How does a small helical protein grip a surface that offers mostly short side chains, a few large hydrophobic ones and a scattering of charges? That is the problem at this site on a winged helix DNA-binding domain-containing protein from Microbacterium, and the binder facing it is a 69-residue minibinder. All structures and binding outcomes here come from computation, and none is measured.

Target sequence: MSDVARFLPLSHRSPDDVTTPDRRAQIAALLALAAPVFDAASSDRRRAFLDEAGLSRDIGGGAALGEVADEIAQGRRRSIRELTAVTRAYLGLPGDRPPLPFDIAGAVALAAGAKAPFARRAAIAGHTVRATDAGWTFGRGPEISASADDIVAFLTGVSDTPPRRTRIS

Starting binder sequence: QYNYSLIFKAMDKVLDEFREKNPDVPKKDGRPKIKKFLKEFLKENPKYVLDEENIDLVVSFIFFQIYDQ

At the start, the binder's first helix lies against a target strand carrying W136 and F138, and reaches R140 in the loop beyond. Its third helix runs along the helical part of the site, past target L110, A114, F118 and R121. Each variant is compared with the parent sequence, meaning the best design up to that point. All substitutions are in the binder.

Is the L57→D variant a weaker or stronger partner for the target?

Result: Apparently neither, by prediction. In the third helix, L57 rests against target L110, A111 and A114. Aspartate gives up A111 but forms a salt bridge with target K115, so the new charge pair may offset the lost hydrophobic surface. The parent sequence stays.

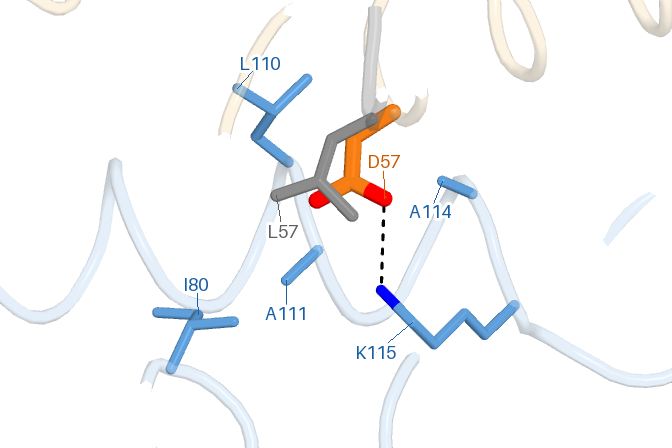
L57→D beside target L110, A111, A114 and K115, with the old side chain gray, the new one orange and target residues blue. Dashes in these pictures mark polar contacts in a single prediction; only those that persist from model to model count as bonds in the text.

Is the E53→N/V58→A variant predicted to strengthen or weaken binding?

Result: Predicted to weaken it. In the third helix, E53 leans on target I80 and V58 on target L110. The shorter N53 only grazes target R23, A58 hardly reaches L110, and binder M11 loses target F138. Thinner packing is a likely cause, though neither substitution can be singled out. Both are dropped.

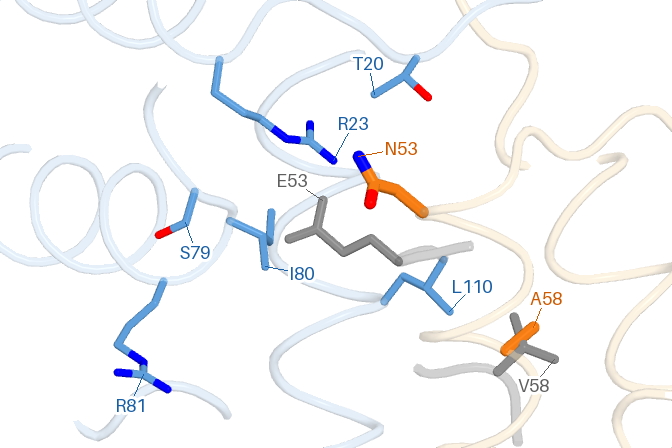
E53→N/V58→A with target R23, I80 and L110.

Is L15→R/L57→N tolerated without loss of predicted affinity?

Result: Yes, and predicted affinity even improves. N57 keeps leucine's contacts with target L110, A111 and A114 and adds a hydrogen bond to K115. In the first helix, L15 has no steady partner, while R15 brushes target G139 and R140. Binder D12 loses its salt bridge to R140, and binder V49 leaves target V18. Adding a polar bond while preserving packing is a plausible source of the gain, but the substitutions are not tested separately. Both enter the parent sequence.

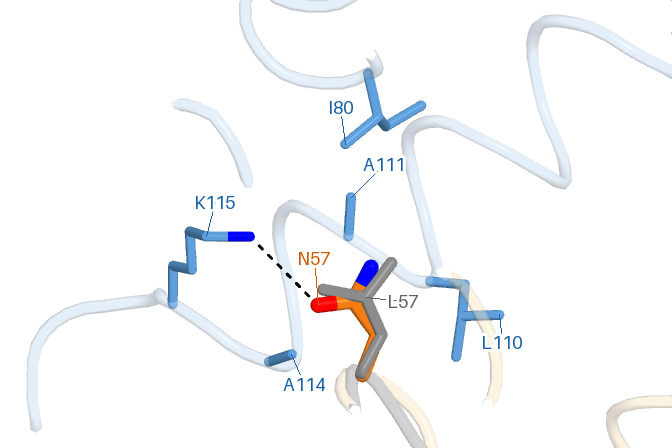
L57→N with target L110, A111, A114 and K115.

If we swap in Y4→V, does the modelled binder hold onto the target any differently?

Result: Yes, it is predicted to lose much of its hold. Y4, early in the first helix, spans target D103, G106 and A107, whereas valine reaches only G106. Binder N57 also leaves target L110, and binder R15 sits near the like charge of target R140. A broad ring probably covers this low-lying surface as a short branched side chain cannot. Tyrosine stays.

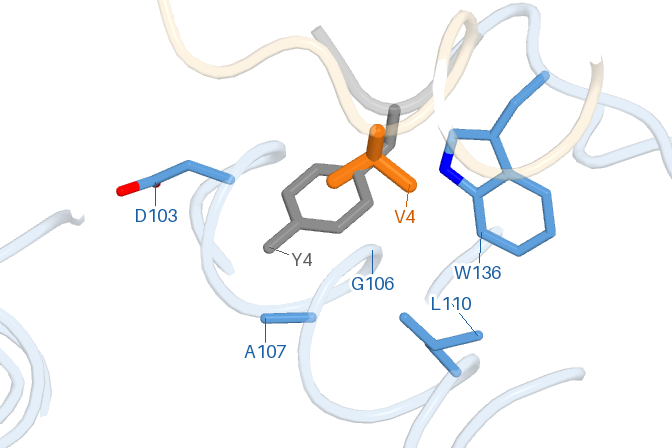
Y4→V with target D103, G106 and A107.

Is the F8→Y variant a weaker or stronger partner?

Result: Far weaker, the prediction suggests. F8, in the first helix, nestles among target L110, W136 and F138. The tyrosine variant cannot be placed reliably, so its contacts are unknown. The added hydroxyl may be too bulky or too polar for this hydrophobic spot, and the substitution is dropped.

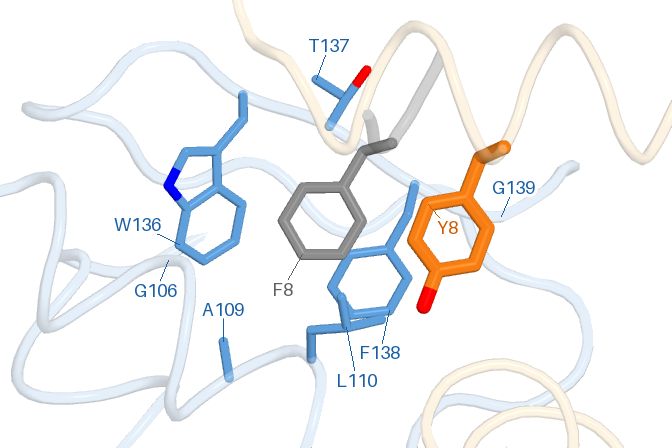
F8→Y, laid onto the earlier design's pose, with target L110, W136 and F138.

Is Y2→H/Y4→L predicted to strengthen or weaken binding?

Result: Predicted to weaken it. In the parent's opening loop, Y2 hydrogen-bonds to the backbone of target T19 and lies against T19 and P21; histidine just skims P21. L4, like valine before it, retains only target G106, and binder N57 again leaves target L110. This fits a need for a ring at position 4, although the loss at position 2 may contribute. Both tyrosines stay.

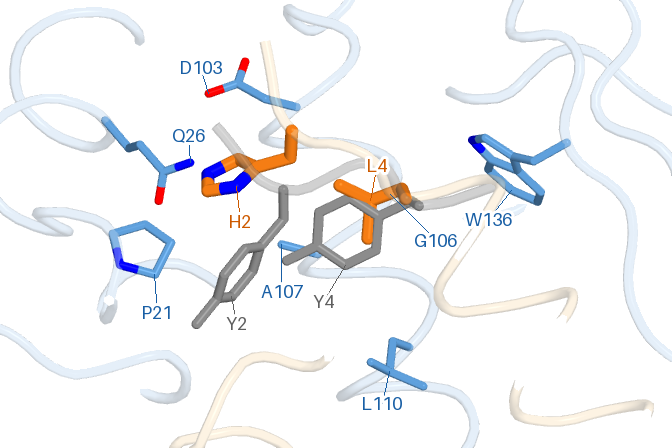
Y2→H/Y4→L with target P21, D103, G106 and A107.

Is D16→Q/D68→E tolerated without loss of predicted affinity?

Result: No, predicted affinity falls sharply. D16 in the first helix forms a salt bridge with target R140, while D68 at the end of the third pairs with target R121 and touches F118. Glutamine removes one charge and glutamate moves the other outward. No dependable structure emerges, so this variant alone cannot show which matters. It is set aside.

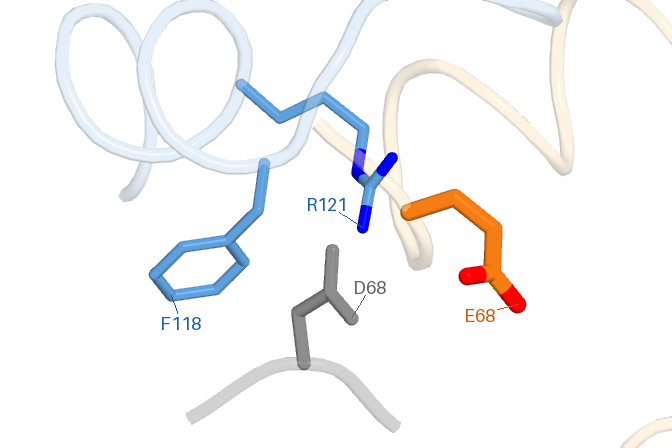
D68→E, laid onto the earlier design's pose, with target F118 and R121.

With Q1→S/E44→K swapped in, does the modelled binder hold on any differently?

Result: Not really; predicted binding is about the same. At the start of the chain, serine touches target D103 as glutamine does. Position 44, in the second helix, has no lasting target contact with either charge, which probably explains why the reversal is tolerated. The parent sequence is unchanged.

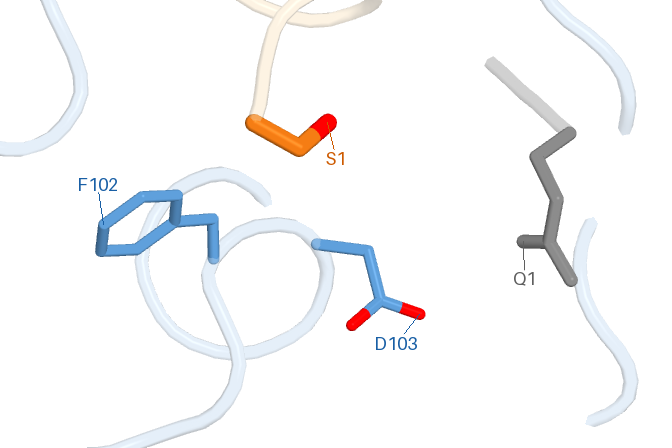
Q1→S with target F102 and D103, the old binder laid onto the new pose.

Is the F8→I/F61→L variant a weaker or stronger partner?

Result: Much weaker, it appears from the prediction. Binder F8 and F61, from the first and third helices, both meet target L110 and F138, with F8 also reaching W136 and F61 reaching G113. With both rings replaced, the binder has no trustworthy placement. The earlier sensitivity of position 8 makes it a suspect, but L61 could contribute. Neither is kept.

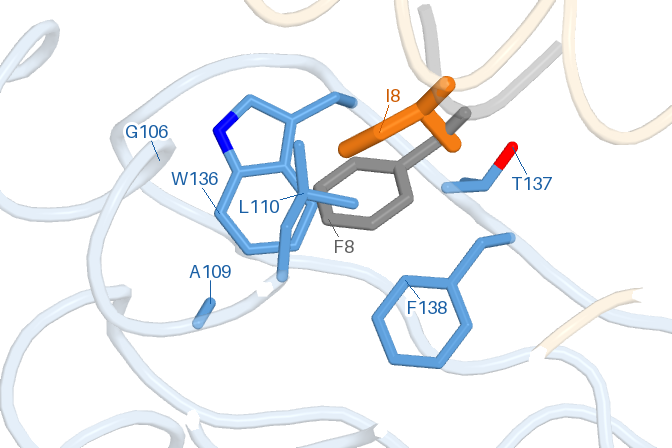
F8→I with target L110, W136 and F138.

Is N54→Q/D68→E predicted to strengthen or weaken binding?

Result: Predicted to strengthen it. Q54, in the third helix, touches target L110 just as asparagine does. E68 loses the salt bridge to target R121 and only brushes F118. Nearby, binder F64 trades target A114 for F118 and A122, and binder Q69 gains target A125. This resettling of the helix end may explain the gain, though neither substitution can claim it alone. Both join the parent sequence. Since E68 is acceptable here, D16→Q becomes the likelier cause of the earlier D16→Q/D68→E loss.

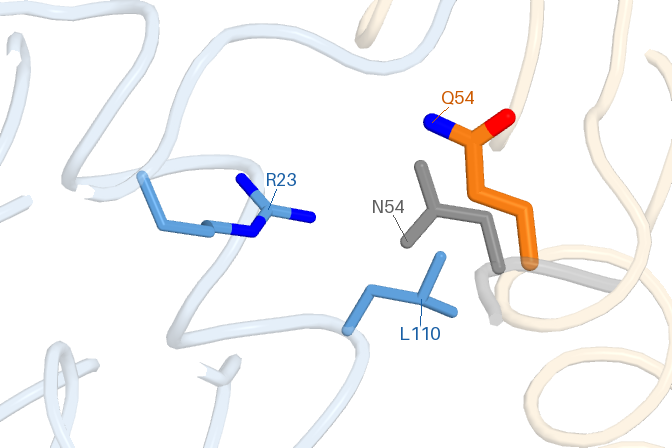
N54→Q with target R23 and L110.

Is E53→M/N57→V tolerated without loss of predicted affinity?

Result: No, a great deal of predicted affinity is lost. E53 by now forms a salt bridge with target R23; methionine keeps the contact with target I80 but cannot pair charges. V57 retains target L110 and loses A114. Binder F64 also leaves target A122, and new contacts from binder F61 to target A114 and binder E68 to target R121 do not compensate. The missing E53 charge and valine's short, branched shape are both plausible causes. The variant is dropped.

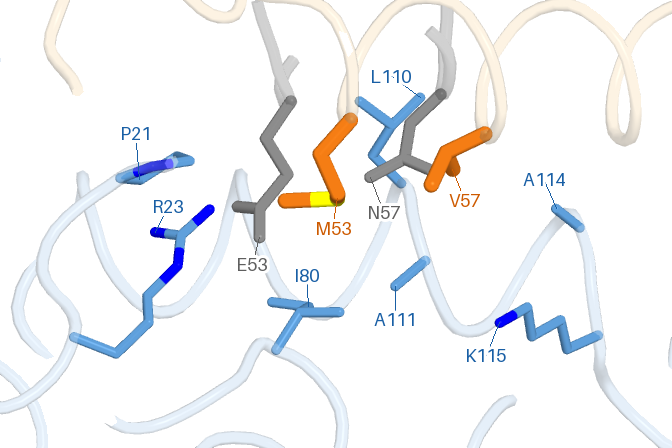
E53→M/N57→V with target R23, I80, L110 and A114.

If we swap in F64→A/Q69→M, does the modelled hold change?

Result: Not really; it is predicted to stay much as before. Late in the third helix, F64 covers target F118, R121, A122 and A125, and alanine keeps only R121. The terminal methionine, however, moves from glutamine's contact with A125 onto F118, R121 and A122, perhaps replacing the ring. Target A114 passes from binder N57 to F61. The parent sequence stays.

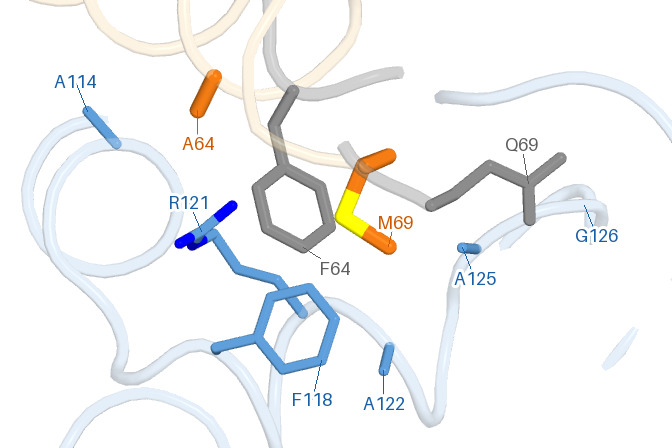
F64→A/Q69→M with target F118, R121, A122 and A125.

Is the Q65→E variant a weaker or stronger partner?

Result: Neither, as far as the prediction shows. Q65 in the third helix makes only glancing contact with target G139, and glutamate finds no steady partner. Binder F61 gains target A114. Position 65 seems peripheral, and glutamine is retained.

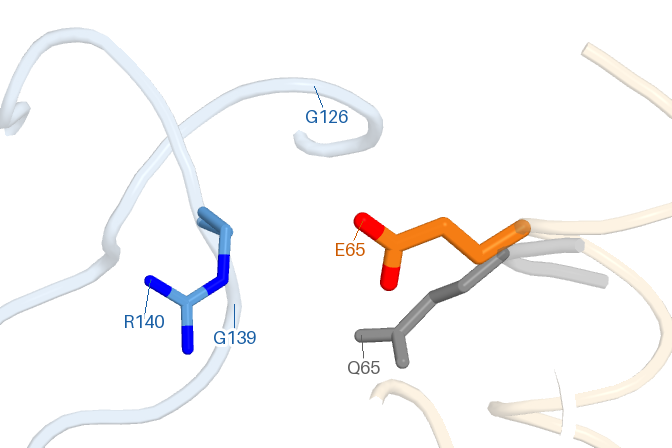
Q65→E with target G126, G139 and R140.

Is F8→V/D12→S predicted to strengthen or weaken binding?

Result: Predicted to weaken it greatly. In the first helix, D12 lies against target F138 and hydrogen-bonds to the backbone of G139, one turn from where F8 meets target L110, W136 and F138. The variant gives no reliable arrangement to inspect. Shrinking both side chains probably undermines the grip on the strand, though their shares are unknown. Both are discarded.

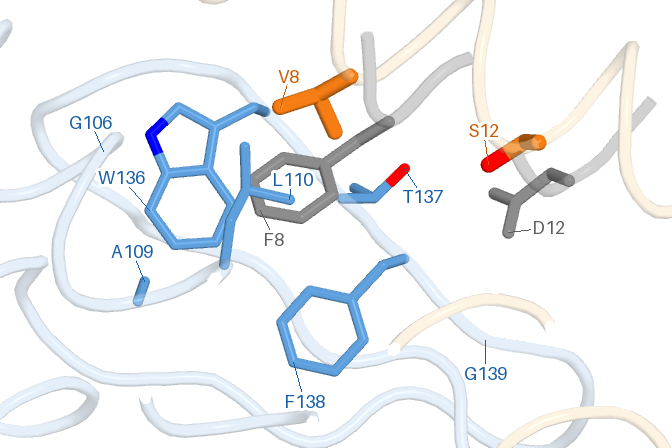
F8→V/D12→S with target L110, W136, F138 and G139.

Is D12→Y/L50→F tolerated without loss of predicted affinity?

Result: No, the predicted loss is large. Y12 preserves the contact with target F138 and the bond to G139, while in a binder loop F50 loses leucine's faint touch on target V18. The whole binder shifts: its D51 gains a salt bridge with target R23, but its M11, F61 and F64 lose target F138, L110 and A122, respectively. The added bulk may preserve local contacts at the expense of the wider fit. Neither substitution is kept.

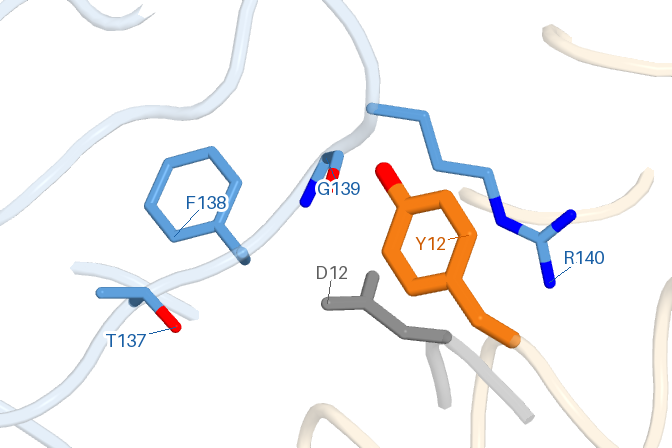
D12→Y with target F138, G139 and R140.

With M11→F/R15→Q swapped in, does the modelled binder hold on any differently?

Result: Yes, its predicted hold loosens. In the first helix, F11 meets target F138 as methionine does. Q15 has no steady contact, and the like-charge approach of R15 to target R140 disappears. Binder D12 regains its salt bridge to R140, and binder F61 touches target A114. These changes look favorable and do not explain the loss, though the binder also shifts position. The parent sequence stays.

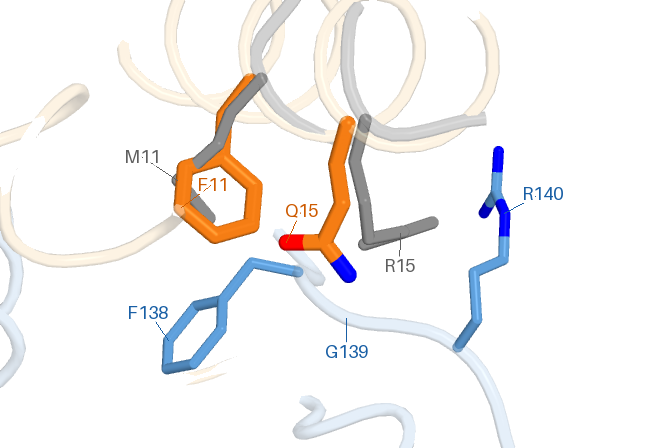
M11→F/R15→Q with target F138, G139 and R140.

Is the F61→I variant a weaker or stronger partner?

Result: Stronger, the prediction suggests. In the third helix, F61 touches target L110, G113 and F138. Isoleucine gives up L110 and F138, keeps G113 and gains A114, while binder Q69 leaves target A125. The gain belongs to this single substitution, perhaps because a compact side chain sits more snugly against glycine and alanine on the target helix. I61 enters the parent sequence.

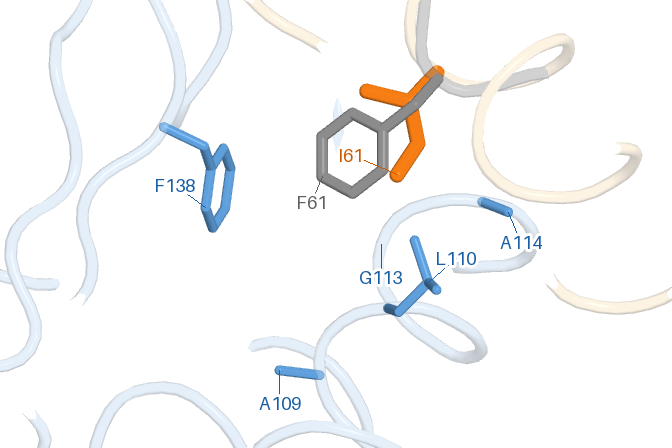
F61→I with target L110, G113, A114 and F138.

Is F8→Q predicted to strengthen or weaken binding?

Result: Predicted to weaken it severely. A flexible polar amide replaces the ring that meets target L110, W136 and F138, and the binder again has no credible placement. Together with the tyrosine, isoleucine and valine variants, this suggests that the spot needs both phenylalanine's shape and its nonpolar character. F8 stays.

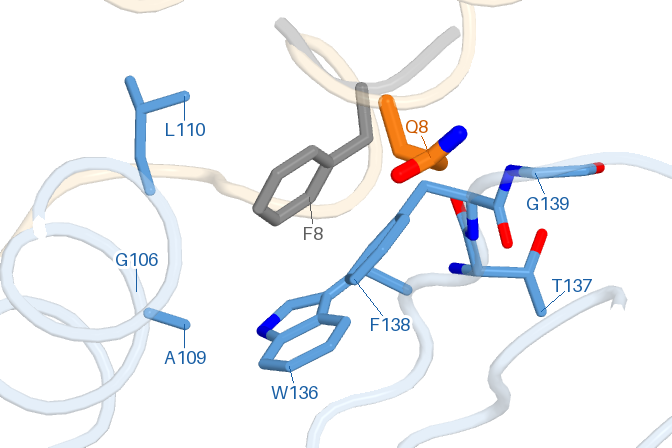
F8→Q, laid onto the earlier design's pose, with target L110, W136 and F138.

Is F64→E/E68→F tolerated without loss of predicted affinity?

Result: No, predicted affinity drops. E64 forms a salt bridge with target R121 but abandons the ring's coverage of F118, A122 and A125. F68 makes no steady contact, losing even glutamate's light touch on F118, and binder E53 loses its bridge to target R23. Unlike M69 earlier, the new hydrophobic residue does not fill in for F64, which may account for the difference. The variant is dropped.

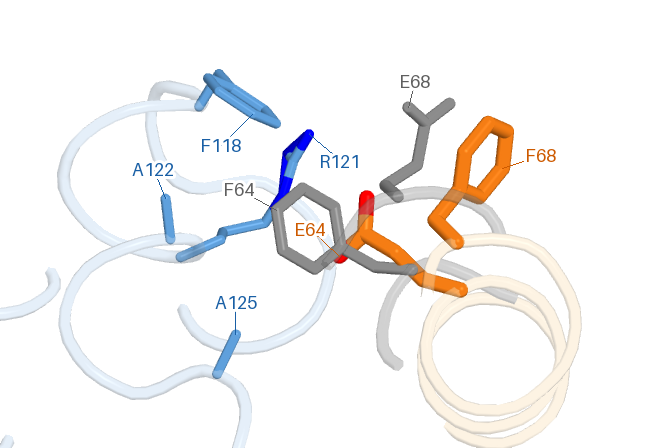
F64→E/E68→F with target F118, R121, A122 and A125.

Which design comes out best overall? It is the one carrying L15→R/N54→Q/L57→N/F61→I/D68→E. It is predicted to bind far better than the starting design, and its interface is modelled with confidence.

Final binder sequence: QYNYSLIFKAMDKVRDEFREKNPDVPKKDGRPKIKKFLKEFLKENPKYVLDEEQIDNVVSIIFFQIYEQ

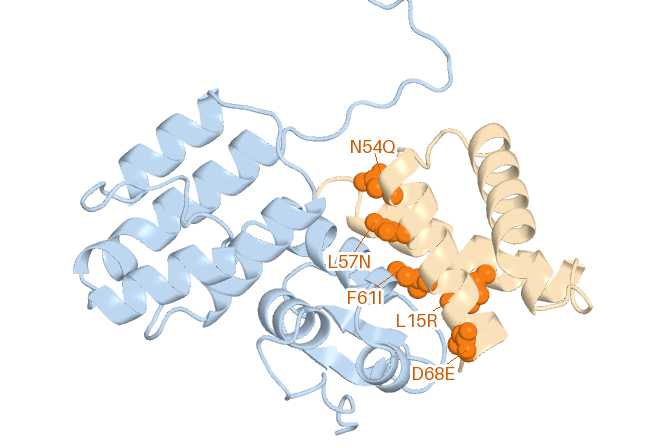
The final complex, with the target pale blue, the binder pale orange and side chains that differ from the start as orange spheres.

What does this target want from a binder? On the first helix, the predictions favor phenylalanine at position 8, against target L110, W136 and F138, and tyrosine at position 4, over target G106 and A107. Binder M11 and D12 add to the cover on target F138, and D12 bonds to the backbone of G139.

On the third helix, they favor a compact isoleucine at 61 against target G113 and A114, with Q54 and N57 lying along target L110. The target patch around F118 and A122 appears to want hydrophobic cover, supplied by binder F64 or possibly by methionine at 69. Acidic residues at binder positions 16 and 53, paired with target R140 and R23, seem worth keeping, although the evidence comes from paired substitutions. Binder positions 1, 44 and 65 tolerate the changes tried.

The predictions argue against replacing F8, shrinking Y4, or adding bulk at positions 12 and 50 together. They also give little reason to trade packing for a salt bridge, since the new charge pairs from positions 57 and 64 bring no gain in predicted binding.